# Fitting a minibinder to a DUF3908 family protein

This site poses a mixed chemical problem. An exposed strand offers backbone hydrogen bonds, a nonpolar patch lies nearby, and both acidic and basic side chains surround them. Covering such a surface means displacing water and finding new partners for the polar groups it leaves behind.

The target is a DUF3908 family protein from the Bacillus cereus group: MSEETVVREFYEYERVKEIVNGLDHKARKLIKYAELLVPVSEDLKVYGKNLFNKGEGIKKELYFFTKDKIYLIKETNAGIDYQILYVKNIRNIEYKISDNDEKVVILRVEFSNSEIVEMKSVDDSGTASIETYRDTIQSILQTLI

The starting design is a 79-residue minibinder: MERKLELVKKRIELFGDIVLIIFEFKDKETGEIYKLYAVVLIKSGEVYIGASSDDEAEDILYDREDEILEAIKKYLENQ

This is the structural model for those sequences.
């Protein structure tokens, strides 16, 4: 038996996919549809909203960022919603860092059609580390700017 | 039919304080590889254990859960 330890970024899709496979059935449903609907590319970064929230009624979402498109796969009460937004249609980007704790960040991306994609290190992380989510959000911000 | 499975690989991937442990079991007769996953949140101590979306992998998870939990416990003791 061999053993290997590797450090990874929490936005790497192939590795996040394996994390989601280790979670409950709700989270695995998102991967099922991501494999059908999201083209794989070298610049793909993934954001997992509420993956580590165990509360009943909590909806999990996966956001997939590329240089030109953003794919949203969202669990809803009715099923799975799929949406494509285009990076060229971004109208405003807001990145807020709390004075009290630099790990507490909000990235808000507004599109010309008034759609908003918002990523919050505290709310979205559940019981996972806020710092890990902040680092992922910063990485996604760098892709968009 | 009883599966004759051998643990052949353990891979640990670190995403900050999120730890993914991947267990690869080999069916001794067919050579087929089954992956089981553990996700450990180091700061909270929460552990999730799952398999790929394959029903056979989920059956293996339930048959081998104690072995997987023991491996996770050993990992946490070494942190």
């Amino acid at each position: 038996m061999s053993e290997e330890t590797v450090v990874r970024e929490f936005y790497e899709y192939e590795r996040v996919k394996e994390i989601v496979n280790g979670l409950d059935h709700k989270a695995r449903k998102l991967i099922k549809y991501a494999e059908l609907l999201v083209p794989v590319s070298e610049d793909l970064k993934v954001y997992g909203k509420n993956l580590f929230n165990k509360g009943e009624g909590i909806k999990k979402e996966l956001y997939f960022f590329t240089k030109d498109k953003i794919y949203l796969i969202k669990e809803t009460n009715a099923g799975i919603d799929y949406q494509i937004l285009y990076v060229k249609n971004i109208r405003n980007i807001e990145y807020k860092i709390s004075d009290n704790d630099e790990k507490v960040v909000i990235l808000r991306v507004e599109f010309s059609n008034s759609e908003i994609v918002e990523m919050k290190s505290v709310d979205d992380s559940g019981t996972a580390s806020i710092e890990t989510y902040r680092d992922t959000i910063q990485s996604i911000l760098q892709t968009l700017i | 039919m009883e599966r004759k499975l051998e643990l052949v690989k353990k891979r640990i991937e670190l995403f900050g304080d999120i730890v993914l442990i991947i267990f690869e079991f080999k069916d001794k007769e067919t050579g087929e590889i089954y992956k089981l996953y553990a996700v450990v949140l180091i700061k909270s101590g929460e552990v999730y254990i799952g398999a790929s979306s394959d029903d056979e992998a989920e059956d293996i998870l339930y048959d081998r859960e104690d072995e997987i939990l023991e491996a996770i416990k050993k990992y946490l003791e070494n942190q």

All structures and binding effects here are computed, and experiments would be needed to confirm them.

In the starting model, the binder's first strand runs alongside target residues Ser2 to Arg8, while its sheet covers the target's Phe10, Ile19, Leu23 and Phe52. Each mutant is made from the running best, initially the starting design, and compared with it. Substitutions are always in the binder and carry forward only when a mutant becomes the running best.

## p.Phe15Tyr and p.Leu41Tyr

Do p.Phe15Tyr and p.Leu41Tyr render the binder less effective at binding the target? Yes, far less effective, by prediction.

Binder Phe15 nestles among target Arg8, Glu9, Phe10, Arg15 and Ile19, and binder Leu41 meets target Phe52, Thr127 and Ala128. The mutant cannot be placed reliably. A buried hydroxyl or extra bulk may be responsible, but neither substitution is tested alone.

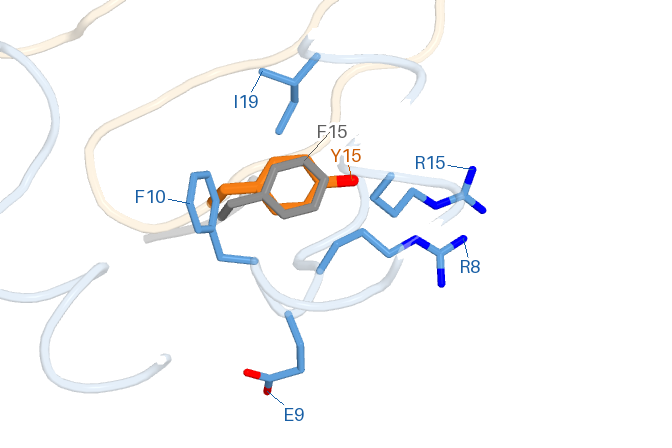
Close-up of p.Phe15Tyr with target Arg8, Glu9, Phe10, Arg15 and Ile19, showing the old side chain in gray, the new one in orange and target residues in blue. Only one of the repeated predictions is pictured each time, with dashes for its possible hydrogen bonds; only those that persist from model to model count as bonds in the text.

## p.Lys10Gly and p.Ala51Glu

Is the p.Lys10Gly, p.Ala51Glu mutant a stronger or weaker binder than the running best? Weaker, the model predicts.

Binder Lys10 forms backbone hydrogen bonds with target Ser2 and Glu4 and a salt bridge with Glu3. The backbone of binder Ala51, in a loop, bonds to target Arg28. The mutant's position is uncertain. Glycine removes a charge and may loosen the strand, though the glutamate could also contribute.

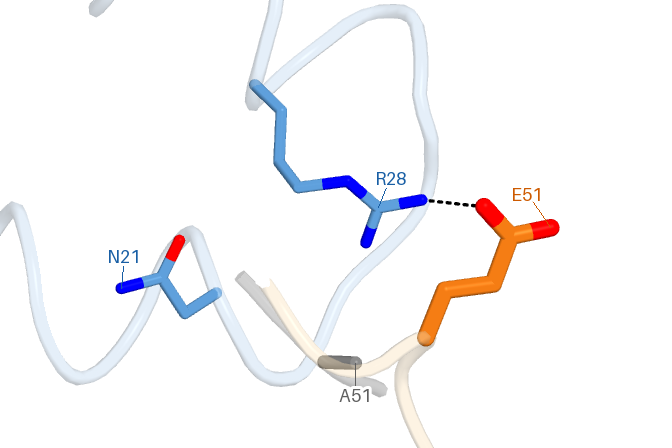
Close-up of p.Ala51Glu with target Asn21 and Arg28.

## p.Leu7Glu and p.Arg11Gln

Should the p.Leu7Glu, p.Arg11Gln mutant bind worse than the running best? No, it is expected to bind about the same.

Binder Glu7 touches target Met1, as leucine does. Binder Arg11 pairs with target Glu18 but sits near the like-charged Arg15, whereas Gln11 only grazes target Glu4 and Arg15. Losing an attraction and a repulsion together may roughly cancel out.

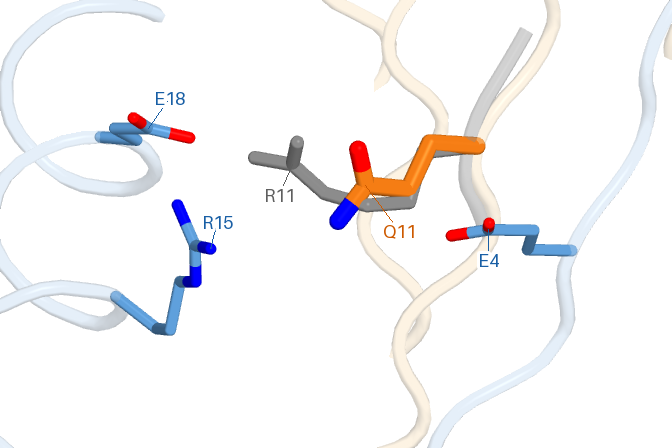
Close-up of p.Arg11Gln with target Glu4, Arg15 and Glu18.

## p.Leu41Met

Does p.Leu41Met make the binder stick better to the target? No, it makes predicted binding worse.

Binder Leu41, on the third strand, lies against target Phe52, Thr127 and Ala128. With methionine, no dependable complex emerges. Both side chains are nonpolar, so leucine's compact, branched shape probably matters.

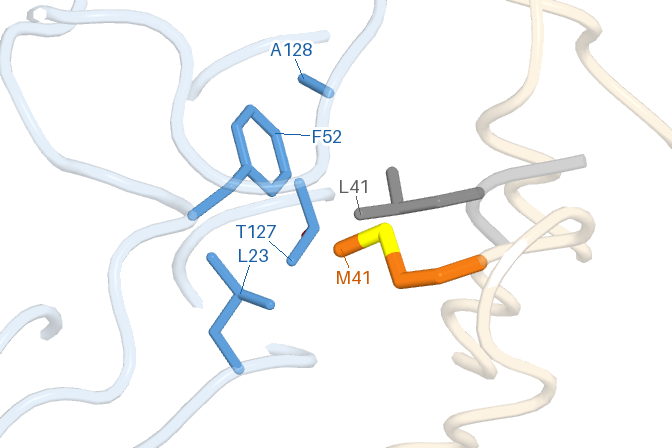
Close-up of p.Leu41Met with target Leu23, Phe52, Thr127 and Ala128.

## p.Lys43Thr

Can we say that p.Lys43Thr raises binding? We can't; computed binding is flat.

Binder Lys43 sits in a loop and only brushes target Ser129, and threonine makes no lasting contact. There seems to be little to lose at this peripheral position.

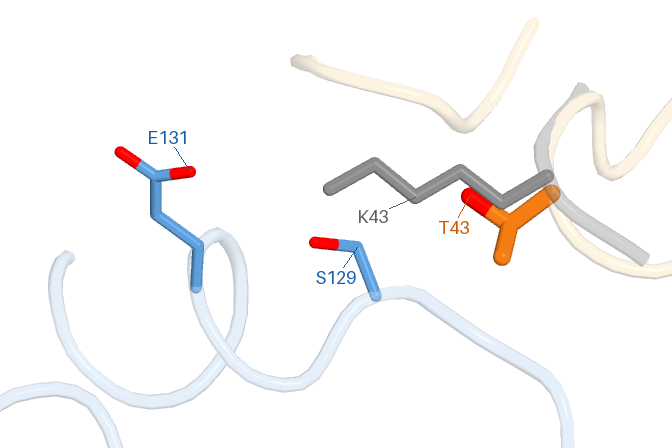
Close-up of p.Lys43Thr with target Ser129 and Glu131.

## p.Asp17Tyr

Does p.Asp17Tyr render the binder less effective? No, it is predicted to be about equally effective.

Binder Asp17, in the loop after the first strand, hydrogen bonds to the backbone of target Ser129. Tyrosine rests against target Glu131 instead, apparently trading a polar contact for surface contact of similar worth.

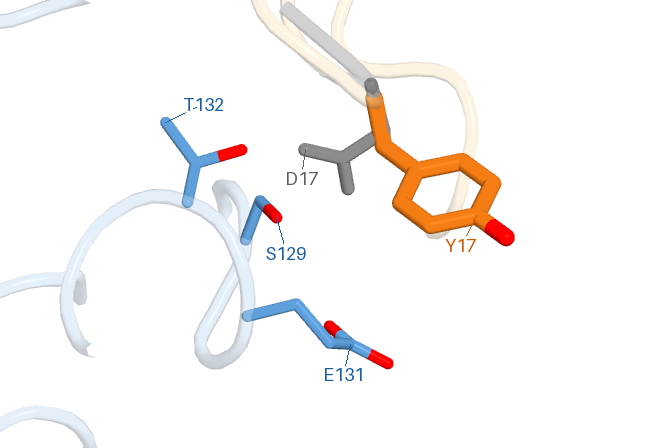
Close-up of p.Asp17Tyr with target Ser129, Glu131 and Thr132.

## p.Ser52Thr and p.Asp54Glu

Is the p.Ser52Thr, p.Asp54Glu mutant a stronger or weaker binder than the running best? Much stronger in the prediction, and it becomes the running best with both substitutions.

Binder Asp54, in the helix, has no persistent partner, but Glu54 forms a salt bridge with target Arg28, plausibly because it reaches farther. Binder Thr52 lightly touches target Asn21, as serine does, and also Arg28. Elsewhere, binder Asp17 and Ile18 engage target Thr132, while Ile18 and Leu41 leave target Ala128. The gain belongs to the pair.

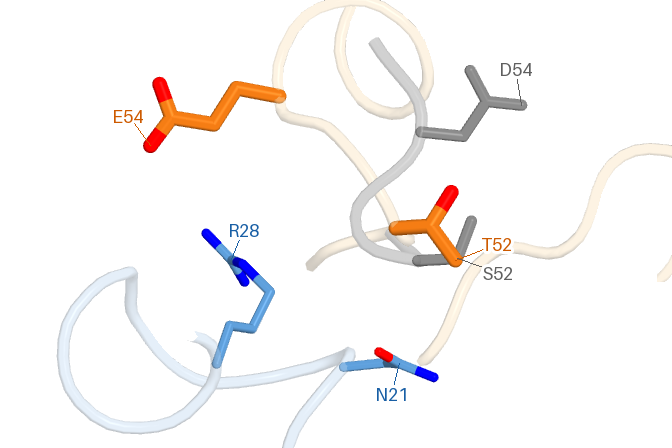
Close-up of p.Ser52Thr and p.Asp54Glu with target Asn21 and Arg28.

## p.Val39Asp and p.Ala51Trp

Should the p.Val39Asp, p.Ala51Trp mutant bind worse than the running best? Yes, far worse, according to the model.

Binder Val39, on the third strand, faces target Ile19, Gly22, Leu23 and Phe52, and binder Ala51 now shares a backbone hydrogen bond with target Asn21. The mutant finds no convincing position. Burying a carboxylate in a nonpolar patch is usually costly, though tryptophan could also crowd the loop.

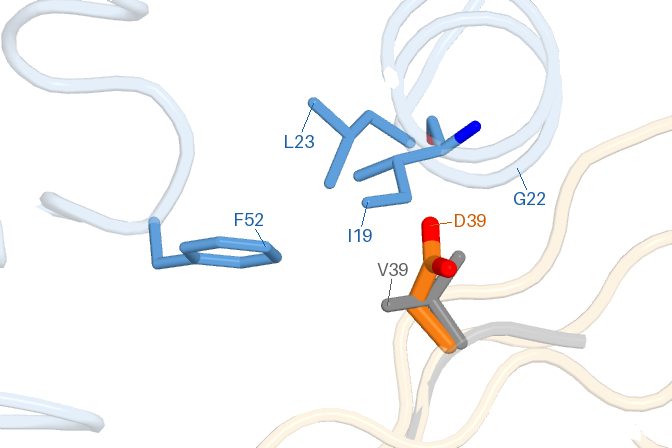
Close-up of p.Val39Asp with target Ile19, Gly22, Leu23 and Phe52.

## p.Glu54Asn

Does p.Glu54Asn make the binder stick better? No, predicted binding becomes much worse.

Binder Asn54 loses glutamate's salt bridge with target Arg28 and finds no replacement. Binder Phe15 and Asp17 lose their hydrogen bonds to target Thr132, and Ile18 and Leu41 return to target Ala128. Thr52 is still present, so it cannot sustain the gain alone. With aspartate short and asparagine both short and neutral, glutamate's reach, probably together with its charge, appears important.

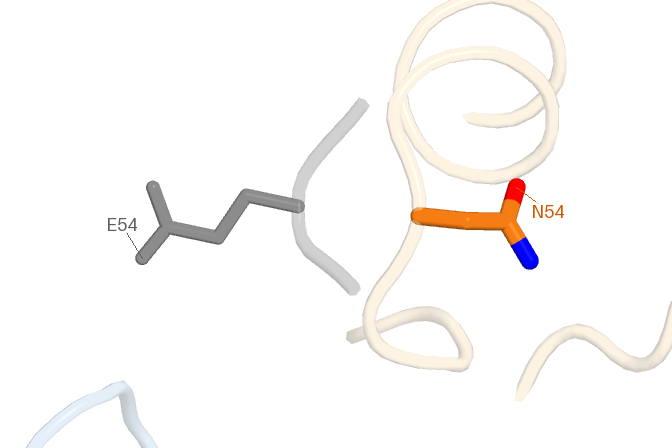
Close-up of p.Glu54Asn with the old binder laid onto the new pose, where no target residue is near enough to be drawn.

## p.Arg11Tyr

Can we say that p.Arg11Tyr raises binding? We can't; it sharply lowers computed binding.

Binder Tyr11 gives up arginine's salt bridge with target Glu18 and only skims target Glu4. Glutamine also gives up that bridge, without a net penalty, albeit in a double mutant of the starting design. The ring may suit this charged spot poorly, but the contacts do not fully explain the drop.

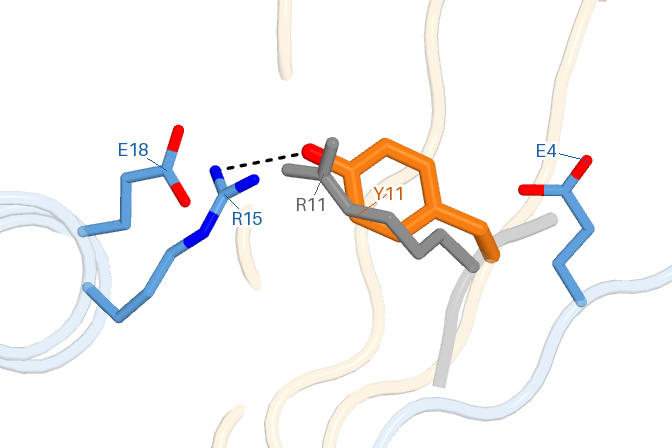
Close-up of p.Arg11Tyr with target Glu4, Arg15 and Glu18.

## p.Val39Ala

Does p.Val39Ala render the binder less effective? Yes, it is predicted to be far less effective.

Alanine trims the binder side chain that meets target Ile19, Gly22, Leu23 and Phe52, and the modelled complex becomes unreliable. No charge is introduced this time, suggesting that the position needs enough nonpolar volume to fill the space.

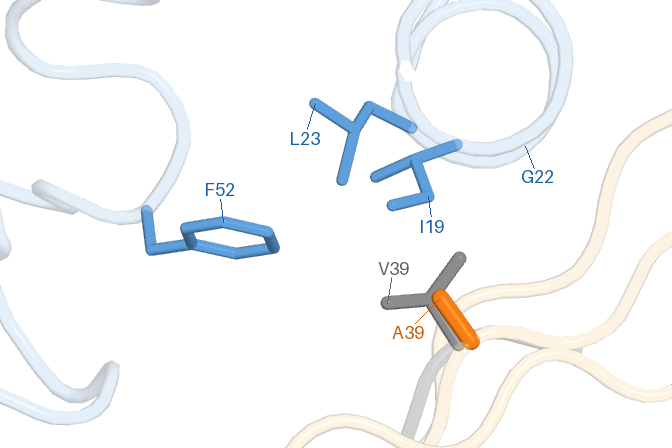
Close-up of p.Val39Ala with target Ile19, Gly22, Leu23 and Phe52.

## p.Leu7Glu and p.Ile18Leu

Is the p.Leu7Glu, p.Ile18Leu mutant a stronger or weaker binder than the running best? Much weaker, by prediction.

Binder Leu7 touches target Met1, while binder Ile18, on the second strand, fits against target Phe10, Phe52, Ser129 and Thr132. The mutant has no well-defined placement. Since Glu7 is tolerated in an earlier pair, suspicion falls on the altered branching at position 18, though it is not tested alone.

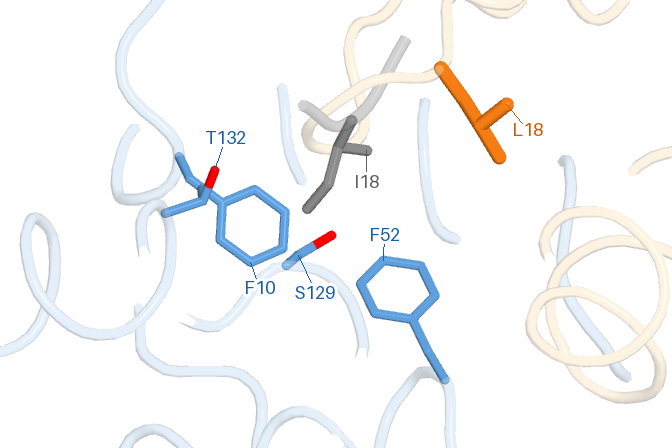
Close-up of p.Ile18Leu, laid onto the earlier design's pose, with target Phe10, Phe52, Ser129 and Thr132.

## p.Asp17Ile and p.Tyr37Ile

Should the p.Asp17Ile, p.Tyr37Ile mutant bind worse than the running best? Yes, it is expected to bind far worse.

Binder Asp17 now hydrogen bonds to target Thr132, and binder Tyr37, on the third strand, lies across target Glu18 and Asn21. The model cannot settle on a position for the mutant. Isoleucine offers neither a polar side chain nor a broad ring. Either loss could matter, although the starting design tolerates tyrosine in place of Asp17.

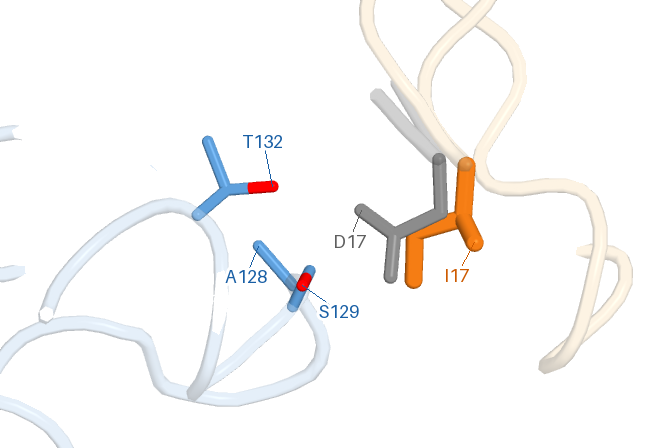
Close-up of p.Asp17Ile with target Ala128, Ser129 and Thr132.

## p.Lys10Asn and p.Leu20His

Do p.Lys10Asn and p.Leu20His make the binder stick better? No, they make predicted binding much worse.

Binder Lys10 pairs with target Glu3, and binder Leu20, on the second strand, leans on target Glu18 and Ile19. No trustworthy complex results. Asparagine removes a charge and histidine brings polarity to a largely nonpolar contact, but their effects cannot be separated.

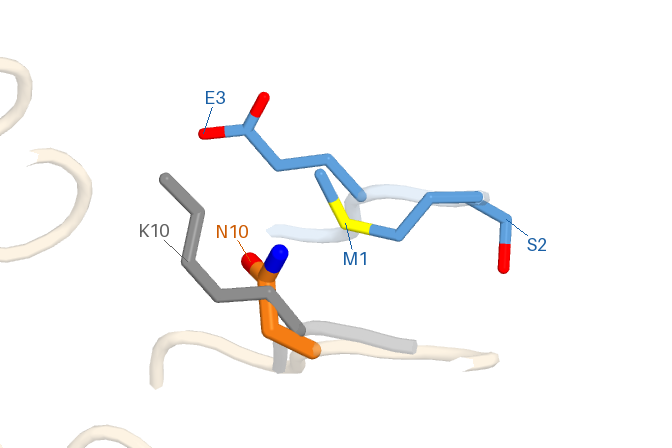
Close-up of p.Lys10Asn with target Met1, Ser2 and Glu3.

## p.Ile49Arg and p.Ala51Glu

Can we say that p.Ile49Arg and p.Ala51Glu raise binding? We can't; computed binding falls steeply.

Binder Ile49, on the fourth strand, just reaches target Gly22, and binder Ala51 bonds through its backbone to target Asn21. The mutant's placement is doubtful. Long, charged side chains may disturb this close approach or the binder's own fold, but such sparse contacts leave the cause open.

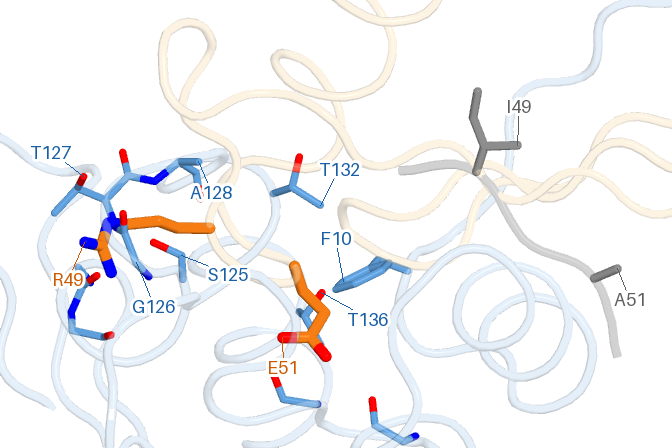
Close-up of p.Ala51Glu and p.Ile49Arg, laid onto the earlier design's pose, with target residues including Phe10, Val46, Asp123, Thr127 and Thr132.

## p.Leu41Ala

Does p.Leu41Ala render the binder less effective? Yes, far less effective in the model.

In the running best, binder Leu41 rests against target Phe52. With alanine, which probably leaves a gap, the binder cannot be positioned with confidence. Together with the methionine and tyrosine mutants, this suggests a need for both leucine's size and its shape.

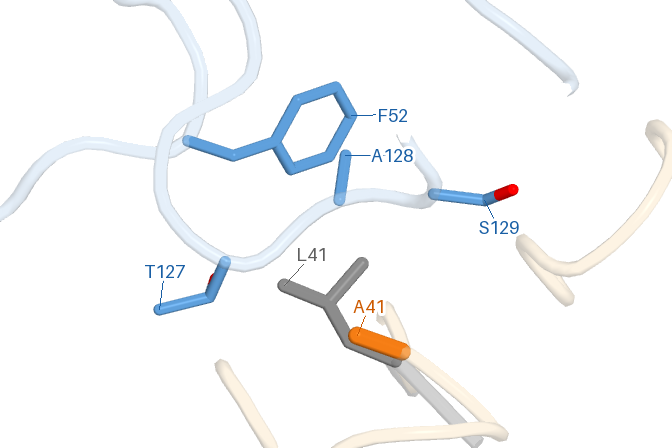
Close-up of p.Leu41Ala with target Phe52, Thr127, Ala128 and Ser129.

## p.Glu13Asp

Is the p.Glu13Asp mutant a stronger or weaker binder than the running best? Stronger, the model predicts, and it becomes the running best.

Binder Asp13, on the first strand, keeps glutamate's salt bridges with target Arg8 and Arg15 and remains near the like-charged target Glu18. A shorter side chain may lose less freedom on binding, but these unchanged contacts do not explain the gain.

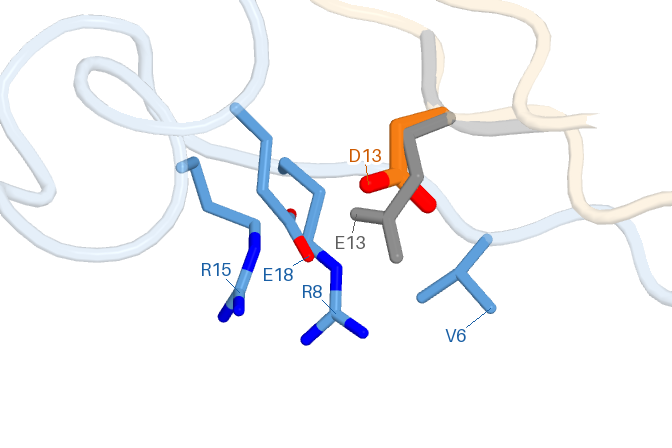
Close-up of p.Glu13Asp with target Val6, Arg8, Arg15 and Glu18.

## p.Ile18Tyr and p.Ile49Leu

Should the p.Ile18Tyr, p.Ile49Leu mutant bind worse than the running best? Yes, far worse, by prediction.

Binder Ile18 sits against target Phe10, Phe52, Ser129 and Thr132, whereas binder Ile49 scarcely meets target Gly22. The mutant yields no reliable arrangement. As with leucine at position 18, tyrosine may fit this niche poorly, though a contribution from Leu49 cannot be excluded.

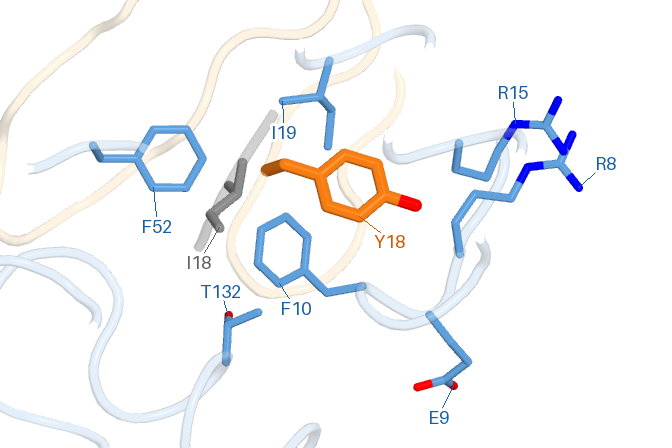
Close-up of p.Ile18Tyr, laid onto the earlier design's pose, with target residues including Phe10, Ile19, Phe52 and Thr132.

## p.Lys9Gln and p.Lys10Arg

Do p.Lys9Gln and p.Lys10Arg make the binder stick better? No, they make predicted binding worse.

Binder Gln9, like lysine, makes only glancing contact with target Met1 and Ser2. Binder Arg10 retains the backbone hydrogen bonds and the salt bridge with target Glu3, and also touches target Met1. The contacts do not account for the decline.

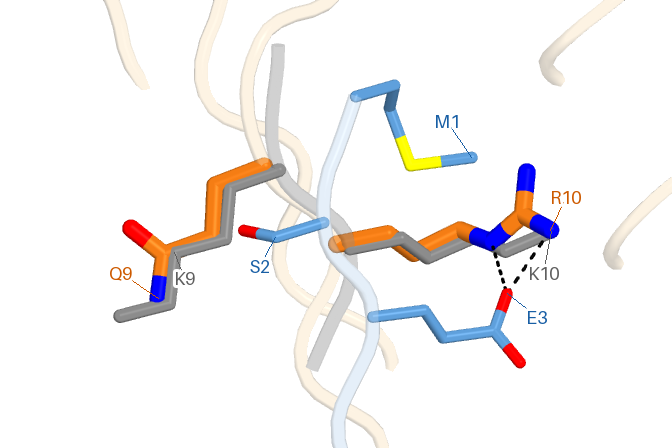
Close-up of p.Lys10Arg and p.Lys9Gln with target Met1, Ser2 and Glu3.

## The overall best design

The best design carries p.Glu13Asp, p.Ser52Thr and p.Asp54Glu. It has a confidently modelled interface and is predicted to bind far better than the starting design.

Its sequence is: MERKLELVKKRIDLFGDIVLIIFEFKDKETGEIYKLYAVVLIKSGEVYIGATSEDEAEDILYDREDEILEAIKKYLENQ

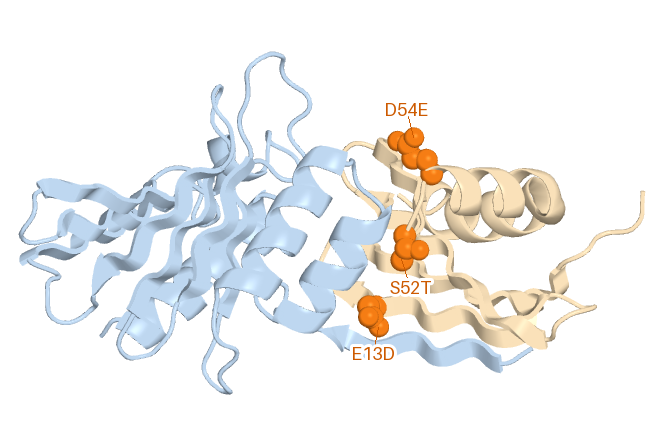
The whole final complex, with the target in pale blue, the binder in pale orange and side chains that differ from the start as orange spheres.

## What this target wants from a binder

The predictions favor a strand that pairs with target Ser2 to Arg8 through the backbone of binder Val8, Lys10, Ile12 and Leu14. Along it, they favor lysine at position 10 facing target Glu3 and aspartate at 13 facing target Arg8 and Arg15.

Over target Phe10, Ile19, Leu23 and Phe52, they favor closely fitted nonpolar side chains. The evidence is clearest for binder Val39 and Leu41, each tested alone. Binder Phe15, Ile18, Leu20 and Tyr37 also line the interface but are changed only in pairs, and Tyr48 is untested.

At the edges, the models favor glutamate at binder position 54, accompanied here by Thr52. Its salt bridge with target Arg28 appears with the large gain but is not among the final model's contacts, so that mechanism remains tentative. Binder Asp17 hydrogen bonds to target Ser129 and Thr132, although it and Lys43 each tolerate a replacement in the starting design.

The predictions argue against shrinking binder Val39 or Leu41, or placing methionine at 41, tyrosine at 11 or asparagine at 54. More tentatively, they disfavor charged or polar groups on the nonpolar face, reshaping Ile18 and enlarging Ala51.